# Self-test: mutations on a minibinder against a GNAT superfamily N-acetyltransferase

The target is a GNAT superfamily N-acetyltransferase from Paenibacillus; the sequence shown may be one domain of it.

Target sequence: MTVIIRTTQPEDLIPLTALMHEYVVGFYNNLWPGDEAIHLLINNLLNHQIGVQFVAEQDNQLIGFSTLYFTYSTMKAERVAIMNDLFVVEAFRDSEVETKLFEQCQQYTREYGCPYMSWITAETNVRAQQLFERLGATRGAWVNYSIT

Starting binder, a 93-residue minibinder: DEKDEVKKKIKELIDLAEKGNIEEFAKAFYEFMKKHGNEFIKMLYKLKKEFGLDEDEIYKFFYVVSNRKDKDNREYYLKILKKLFENFDKLSQ

Modelled complex:
């Protein structure tokens, strides 16, 4: 069974929306932003200007995705990538698919000329933390804040 | 301006679909979505809201575009593109 990791295409709009619904609502139990908003977000990422999405495909079915957003580091005066999403469907979570999506994000970040890729994960998500440490990630020392 | 360009591109897609140029349509649609897809998606949702299409018809549009070897599928997406073109001014505001 061959898994293909690739960037998104316009034809992915509907199946990727379903996968993102599983991620946002099913996995995180968050409110759904609405199909139109998600369709616009996916389409905004097709030209690779503000970010890029990757999908994992097996037997013409999407089984995972990841999202990079691009921003700047003032300290480096360079573009950097944020890995905002990394998700595989439950049936493939203990498989190599998650690692392949991560490595594709890492490779793209290097090829785009970014000095690093950064991301956050929940303090309670020990499985993800262990995965990232096995992949060589360095745990940051900064505290993340937000305000509404 | 961008609205004039979007209208021209929709007409080009209609012309390709009418001639049965399956591979050229696919290429043109992909490039169109990369450059103008947000405007197009907004127009589709406006068509839904103002002309009584349901959510399944938006999903059907993208399904039939992806499965364009089927003649009935090509007739369907051609119909939708023509509706967008005929109502362009209302849908693109």
């Amino acid at each position: 069974m061959t898994v293909i990791i690739r960037t998104t295409q316009p034809e992915d709009l509907i199946p990727l929306t379903a996968l993102m619904h599983e991620y946002v609502v099913g996995f995180y139990n968050n409110l759904w932003p609405g199909d139109e908003a998600i369709h616009l977000l996916i389409n905004n990422l097709l030209n690779h200007q503000i970010g890029v999405q990757f999908v994992a495909e097996q037997d013409n079915q999407l089984i995972g995705f990841s999202t990079l957003y691009f921003t700047y580091s003032t300290m480096k005066a360079e573009r950097v990538a944020i890995m905002n999403d990394l998700f595989v469907v439950e049936a493939f979570r203990d498989s190599e698919v998650e690692t392949k999506l991560f490595e594709q994000c890492q490779q793209y970040t290097r090829e785009y000329g970014c000095p690093y890729m950064s991301w956050i994960t929940a303090e309670t998500n020990v499985r993800a933390q262990q995965l990232f440490e096995r992949l060589g990630a360095t745990r940051g020392a900064w505290v993340n804040y937000s305000i509404t | 301006d961008e609205k004039d360009e979007v209208k021209k591109k929709i007409k080009e897609l209609i012309d390709l679909a009418e001639k049965g140029n399956i591979e050229e349509f696919a290429k043109a649609f992909y490039e169109f979505m990369k450059k103008h897809g947000n405007e197009f998606i907004k127009m589709l949702y406006k068509l839904k809201k103002e002309f009584g299409l349901d959510e399944d018809e938006i999903y059907k549009f993208f399904y039939v575009v992806s499965n364009r070897k089927d003649k009935d599928n090509r007739e369907y997406y051609l119909k939708i593109l023509k509706k967008l073109f005929e109502n362009f001014d209302k849908l693109s505001q």

Structures and binding verdicts alike are computed here, and none has been measured in an experiment.

## Arginine in place of Lys49

Lys49 sits on the binder's second helix and makes no steady contact with the target. The mutation keeps its positive charge but changes the group that carries it. Where does the mutant land relative to the parent, which here is the starting binder?

Prediction: above it. Arg49 is modelled in a salt bridge with the target's Glu36. Arginine's broader charged group probably holds the acid more steadily than lysine's does. This mutant becomes the parent.

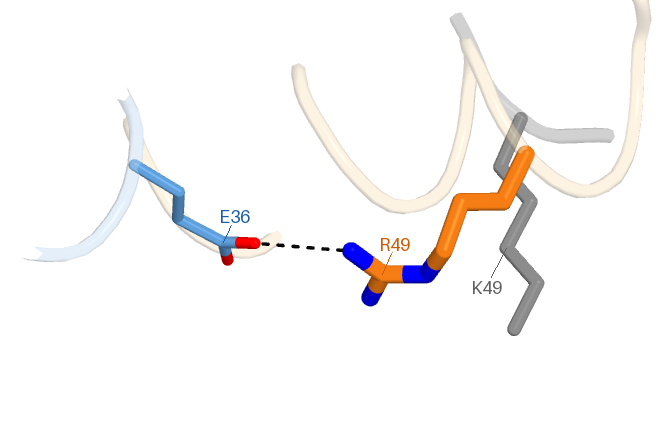
Close-up of arginine in place of Lys49, with the old side chain gray, the new one orange and the target's Glu36 blue. In every panel, a dashed line is a polar contact in that particular model; only those that persist from model to model count as bonds in the text.

## Phenylalanine in place of Val64

Val64, on the binder's third helix, has no steady contact with the target. The mutation swaps a small greasy side chain for a large aromatic one. Does it favour binding or disfavour it?

Prediction: neither, it seems. Phe64 finds no steady contact either, so an even result is what one would expect. The parent stays as it was.

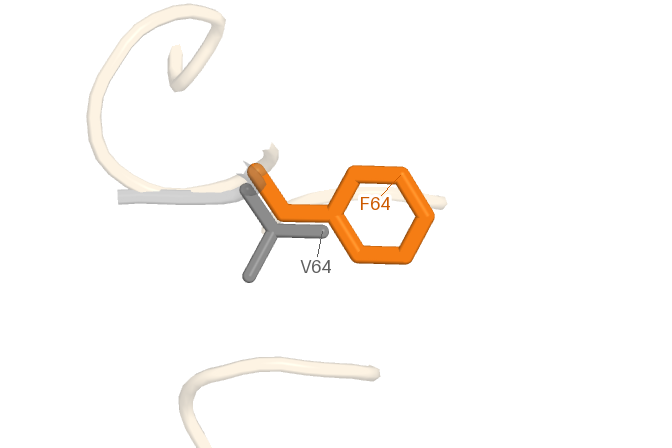
Close-up of phenylalanine in place of Val64, with no target residue close enough to be drawn.

## Threonine in place of Met33

Met33, on the second helix, packs against the target's Pro10, while its backbone hydrogen-bonds to the target's Asn43. Will the target be bound less tightly after threonine replaces it?

Prediction: yes, far less tightly. Thr33 still packs against Pro10, but the backbone hydrogen bond to Asn43 is gone. That loss probably matters, though the contacts don't explain why a side-chain change brings it about. The parent is kept.

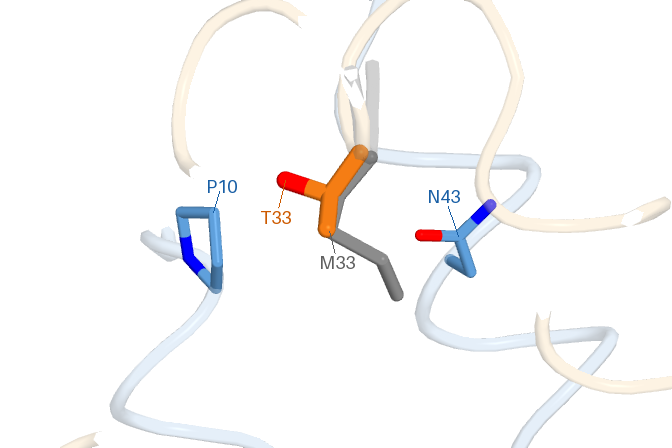
Close-up of threonine in place of Met33, with the target's Pro10 and Asn43.

## Alanine in place of Gly37

Gly37, on the second helix, has no side chain and only grazes the target's Asn43. Alanine adds a single methyl group. With this mutation, is binding to the target tightened or loosened?

Prediction: loosened, and by a wide margin. The model no longer settles on a reliable placement for the binder, so no new contacts can be read. Even a methyl group may be too bulky where the helix runs this close to the target. The parent is kept.

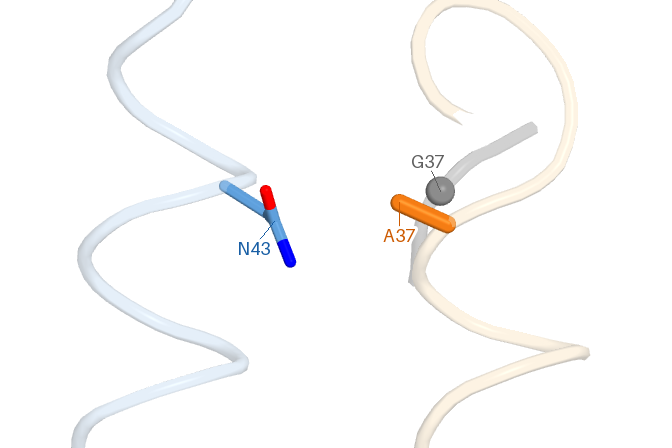
Close-up of alanine in place of Gly37, with the target's Asn43.

## Isoleucine in place of Tyr45

Tyr45, on the second helix, packs against the target's Glu36 and hydrogen-bonds to its His39. Isoleucine is greasy, with no ring and no hydroxyl. If this mutant were made, would it lose grip on the target?

Prediction: yes, its grip would loosen greatly. No trustworthy arrangement of the two proteins emerges. Isoleucine's side chain cannot form a hydrogen bond, so the link to His39 has no replacement, a likely part of the cost. The parent is kept.

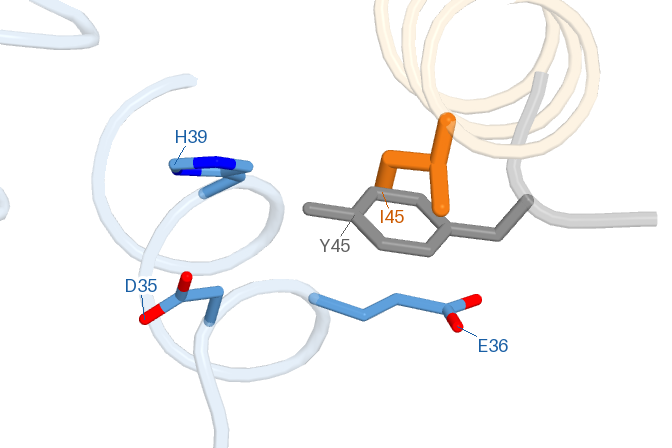
Close-up of isoleucine in place of Tyr45, with the target's Asp35, Glu36 and His39.

## Asparagine in place of Tyr30

Tyr30, on the second helix, packs against the target's Pro10. Asparagine is smaller and polar. Judge the mutant: does binding to the target drop?

Prediction: no, it holds steady. Asn30 still packs against Pro10 and gains a hydrogen bond to the target's Glu11. The new polar contact probably makes up for the lost aromatic surface. As a tie, the mutant does not replace the parent.

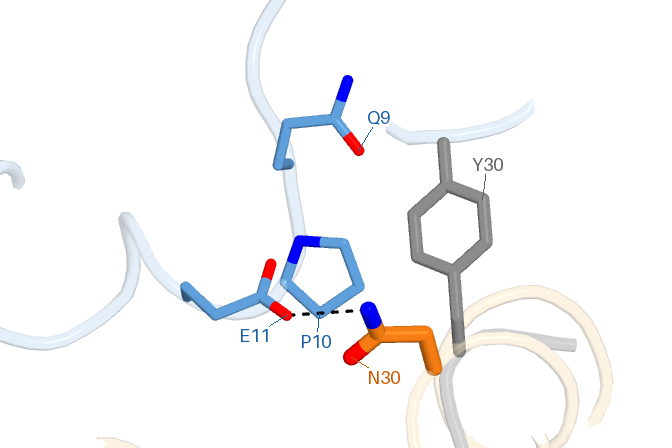
Close-up of asparagine in place of Tyr30, with the target's Gln9, Pro10 and Glu11.

## Asparagine in place of Tyr45

Tyr45 returns, still packed against the target's Glu36 and hydrogen-bonded to His39. Unlike isoleucine, asparagine can form hydrogen bonds, but it is much smaller than tyrosine and has no ring. Where does this mutant land relative to the parent?

Prediction: far below it. Once more the model gives no dependable placement. Polarity alone does not seem to stand in for tyrosine, perhaps because asparagine is too small to cover the same surface. The parent is kept.

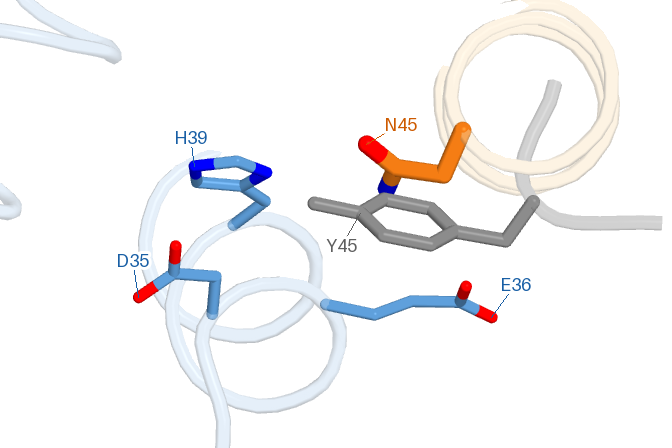
Close-up of asparagine in place of Tyr45, with the target's Asp35, Glu36 and His39.

## Histidine in place of Phe62

Phe62, on the third helix, packs against the target's Leu13 and Ile14. Histidine keeps a ring, but a smaller and more polar one. Does the mutation favour binding or disfavour it?

Prediction: it strongly disfavours it. The modelled complex loses its definition, leaving no contacts to compare. A polar ring is probably a poor partner for two greasy side chains. The parent is kept.

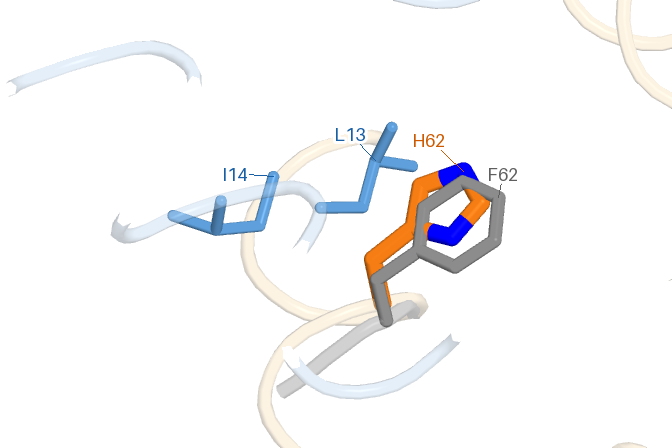
Close-up of histidine in place of Phe62, with the target's Leu13 and Ile14.

## Tyrosine in place of Arg49, tyrosine in place of Glu55, arginine in place of Tyr59

Three mutations come together. Arg49 holds its salt bridge with the target's Glu36. Glu55, on the third helix, lies near the target's Asp35, which has the same charge. Tyr59, also on the third helix, packs against the target's Ile14, Asp35 and His39 and hydrogen-bonds to Asp35. Will the target be bound less tightly?

Prediction: yes, less tightly. Neither new tyrosine makes steady contact, and Arg59 keeps only the packing on Ile14. The lost salt bridge and hydrogen bond both probably count, but the blame cannot be divided among the three. The parent is kept.

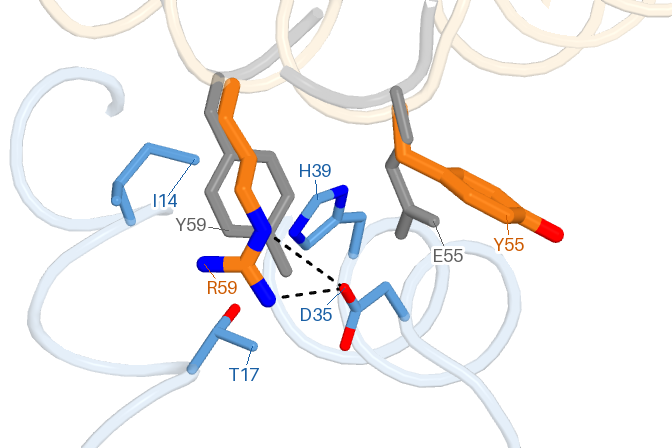
Close-up of arginine in place of Tyr59 and tyrosine in place of Glu55, with the target's Ile14, Thr17, Asp35 and His39.

## Leucine in place of Tyr59

Here Tyr59 changes alone, putting at stake its packing on the target's Ile14, Asp35 and His39 and its hydrogen bond to Asp35. With leucine there, is binding to the target tightened or loosened?

Prediction: loosened, by the look of it. Leu59 still packs against Ile14 but loses Asp35 and His39. Leucine suits a greasy neighbour, yet its side chain cannot hydrogen-bond to the acid, which probably explains the drop. The parent is kept.

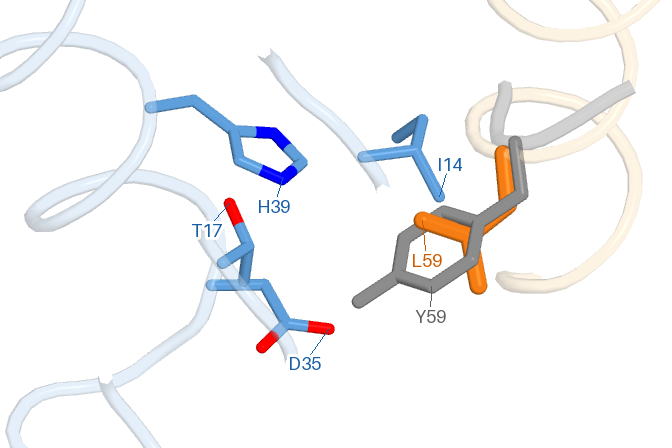
Close-up of leucine in place of Tyr59, with the target's Ile14, Thr17, Asp35 and His39.

## Tyrosine in place of Ile41, isoleucine in place of Lys42, lysine in place of Tyr45

All three positions lie on the second helix. Ile41 packs against the target's His39, Leu40 and Asn43; Lys42 packs against Leu40; Tyr45 packs against Glu36 and hydrogen-bonds to His39. If this mutant were made, would it lose grip on the target?

Prediction: yes, its grip would loosen greatly. The model finds no reliable pose. Losing Tyr45 may be enough by itself, as two earlier mutants suggest, and lysine's positive charge near Glu36 does not rescue the mutant. The shares of the other two mutations remain unknown. The parent is kept.

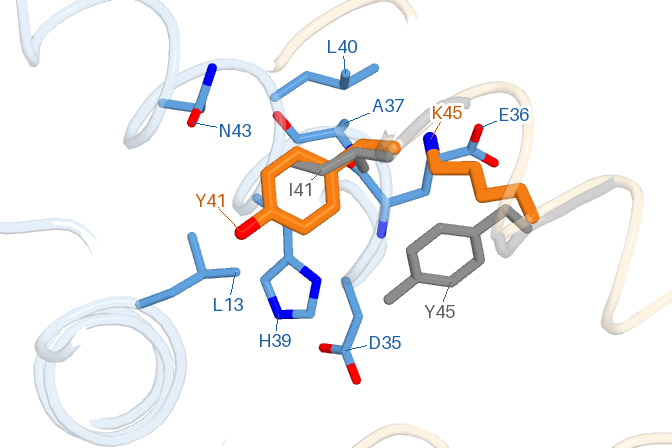
Close-up of tyrosine in place of Ile41 and lysine in place of Tyr45, laid onto the earlier design's pose, with target residues including Glu36, His39, Leu40 and Asn43.

## Isoleucine in place of Lys34, arginine in place of Glu55, glutamine in place of Tyr59

Lys34, on the second helix, only grazes the target's Leu46 and Asn47. Glu55 sits near the like-charged Asp35. Tyr59 has its packing on Ile14, Asp35 and His39 and its hydrogen bond to Asp35. Judge the mutant: does binding to the target drop?

Prediction: no, it holds steady. Ile34 now packs against Leu46 and Asn47, Arg55 forms a salt bridge with Asp35, and Gln59 keeps only Ile14. Gains at the first two positions may offset a loss at the third, but this mutant cannot separate them. The parent is kept.

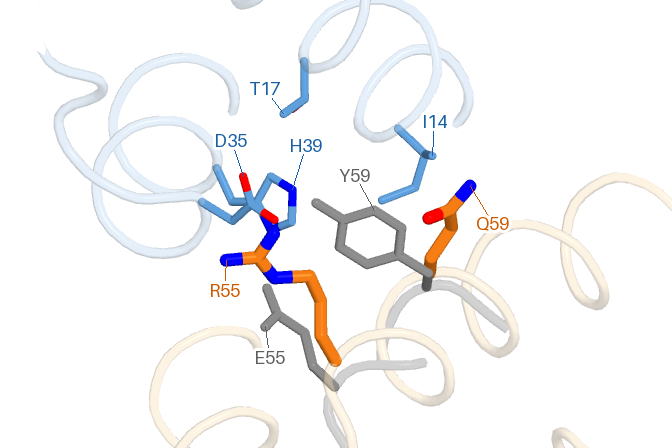
Close-up of glutamine in place of Tyr59 and arginine in place of Glu55, with the target's Ile14, Thr17, Asp35 and His39.

## Serine in place of Gly37, glutamate in place of Tyr45, lysine in place of Tyr59

Gly37 grazes the target's Asn43, Tyr45 holds Glu36 and His39, and Tyr59 holds Ile14, Asp35 and His39. Where does this mutant land relative to the parent?

Prediction: far below it. No believable pose remains. Glutamate at position 45 would probably be repelled by the target's acidic Glu36, but all three positions have their own record of trouble, so the cause stays shared. The parent is kept.

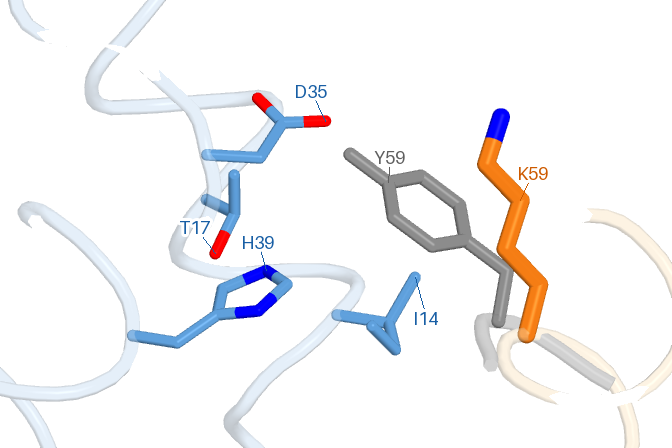
Close-up of lysine in place of Tyr59, laid onto the earlier design's pose, with the target's Ile14, Thr17, Asp35 and His39.

## Glutamine in place of Asn38

Asn38, on the second helix, packs against the target's Leu40 and hydrogen-bonds to its Asn43. Glutamine carries the same amide group on a side chain one carbon longer. Does the mutation favour binding or disfavour it?

Prediction: it favours it. Gln38's side chain hydrogen-bonds to the backbone of Leu40 and to Asn43, its own backbone also bonds to Asn43, and it packs against Asn44. The extra length probably lets the amide reach more partners. This mutant becomes the parent.

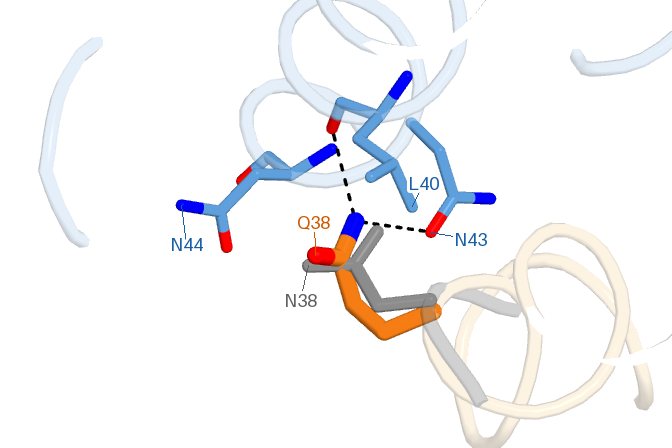
Close-up of glutamine in place of Asn38, with the target's Leu40, Asn43 and Asn44.

## Phenylalanine in place of Gln38

The new Gln38 is now replaced, with its hydrogen bonds to the target's Leu40 and Asn43 and its packing on Asn44 at stake. Phenylalanine is large and greasy. Will the target be bound less tightly?

Prediction: yes, far less tightly. Phe38 packs against Leu40 and keeps the backbone bond to Asn43, but the side-chain hydrogen bonds vanish, as does Tyr45's packing on His39. A side chain that cannot hydrogen-bond is probably a poor match here. The parent is kept.

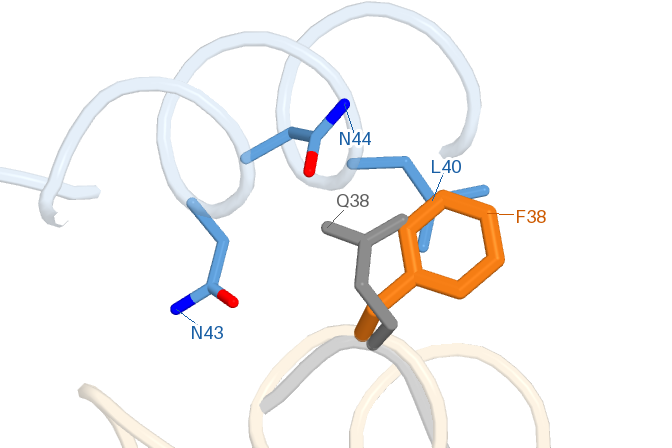
Close-up of phenylalanine in place of Gln38, with the target's Leu40, Asn43 and Asn44.

## Arginine in place of Lys34, aspartate in place of Tyr63, phenylalanine in place of Val64

Lys34 grazes the target's Leu46. Tyr63 and Val64, both on the third helix, make no steady contact with the target. With these three mutations, is binding tightened or loosened?

Prediction: tightened, by the look of it. Arg34 hydrogen-bonds to the target's Gln9 and packs against Pro10, while Asp63 and Phe64 still touch nothing steadily. Tyr45 and Glu55 now pack against Asp35, and Met33 gives up Pro10. Arg34's new contacts are a plausible source of the gain, but no mutant isolates it. This mutant becomes the parent.

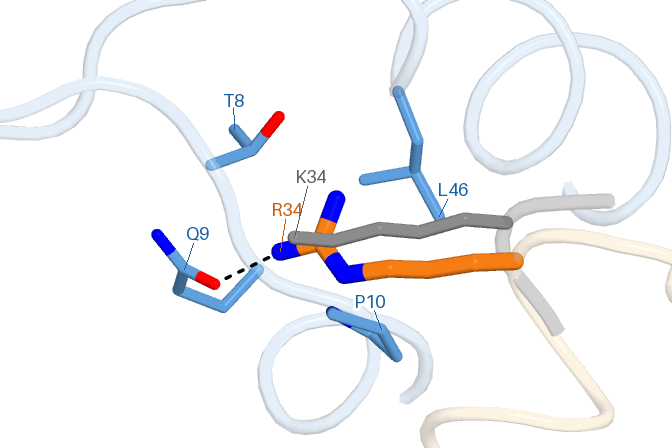
Close-up of arginine in place of Lys34, with the target's Thr8, Gln9, Pro10 and Leu46.

## The overall best

The last mutant is the overall best, predicted to bind far better than the starting binder. It carries Arg34, Gln38, Arg49, Asp63 and Phe64.

Final binder: DEKDEVKKKIKELIDLAEKGNIEEFAKAFYEFMRKHGQEFIKMLYKLKREFGLDEDEIYKFFDFVSNRKDKDNREYYLKILKKLFENFDKLSQ

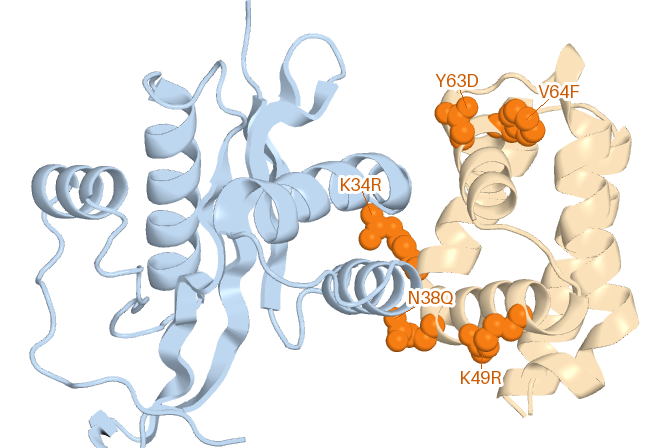
The whole final complex, with the target pale blue, the binder pale orange and the side chains that differ from the start shown as orange spheres.

## What this target wants from a binder

The predictions favor two binder helices that match greasy, polar and acidic patches in turn. On the third helix, position 62 wants a greasy aromatic side chain against the target's Leu13 and Ile14. Position 59 is best served by tyrosine, which combines packing on Ile14 with a hydrogen bond to Asp35; leucine alone there costs binding.

On the second helix, position 45 appears to need tyrosine, since neither a greasy nor a small polar replacement holds. Position 38 favours a long amide that can hydrogen-bond around Leu40 and Asn43, and position 37 favours glycine. Methionine at position 33 is worth keeping, more for the backbone bond to Asn43 than for contact with Pro10. Ile41 and Lys42 pack against the target in the final model, but they were changed only alongside Tyr45, so their needs are unsettled.

Arginine at position 49 suits the acidic Glu36. Arginine at 34 looks promising beside Gln9 and Pro10, and at 55 beside Asp35, though both were seen only in company. Position 30 is forgiving: tyrosine and asparagine come out even. The things to avoid are added bulk at 37, a greasy side chain at 38, a polar ring at 62 and, more tentatively, negative charge facing Asp35 and Glu36.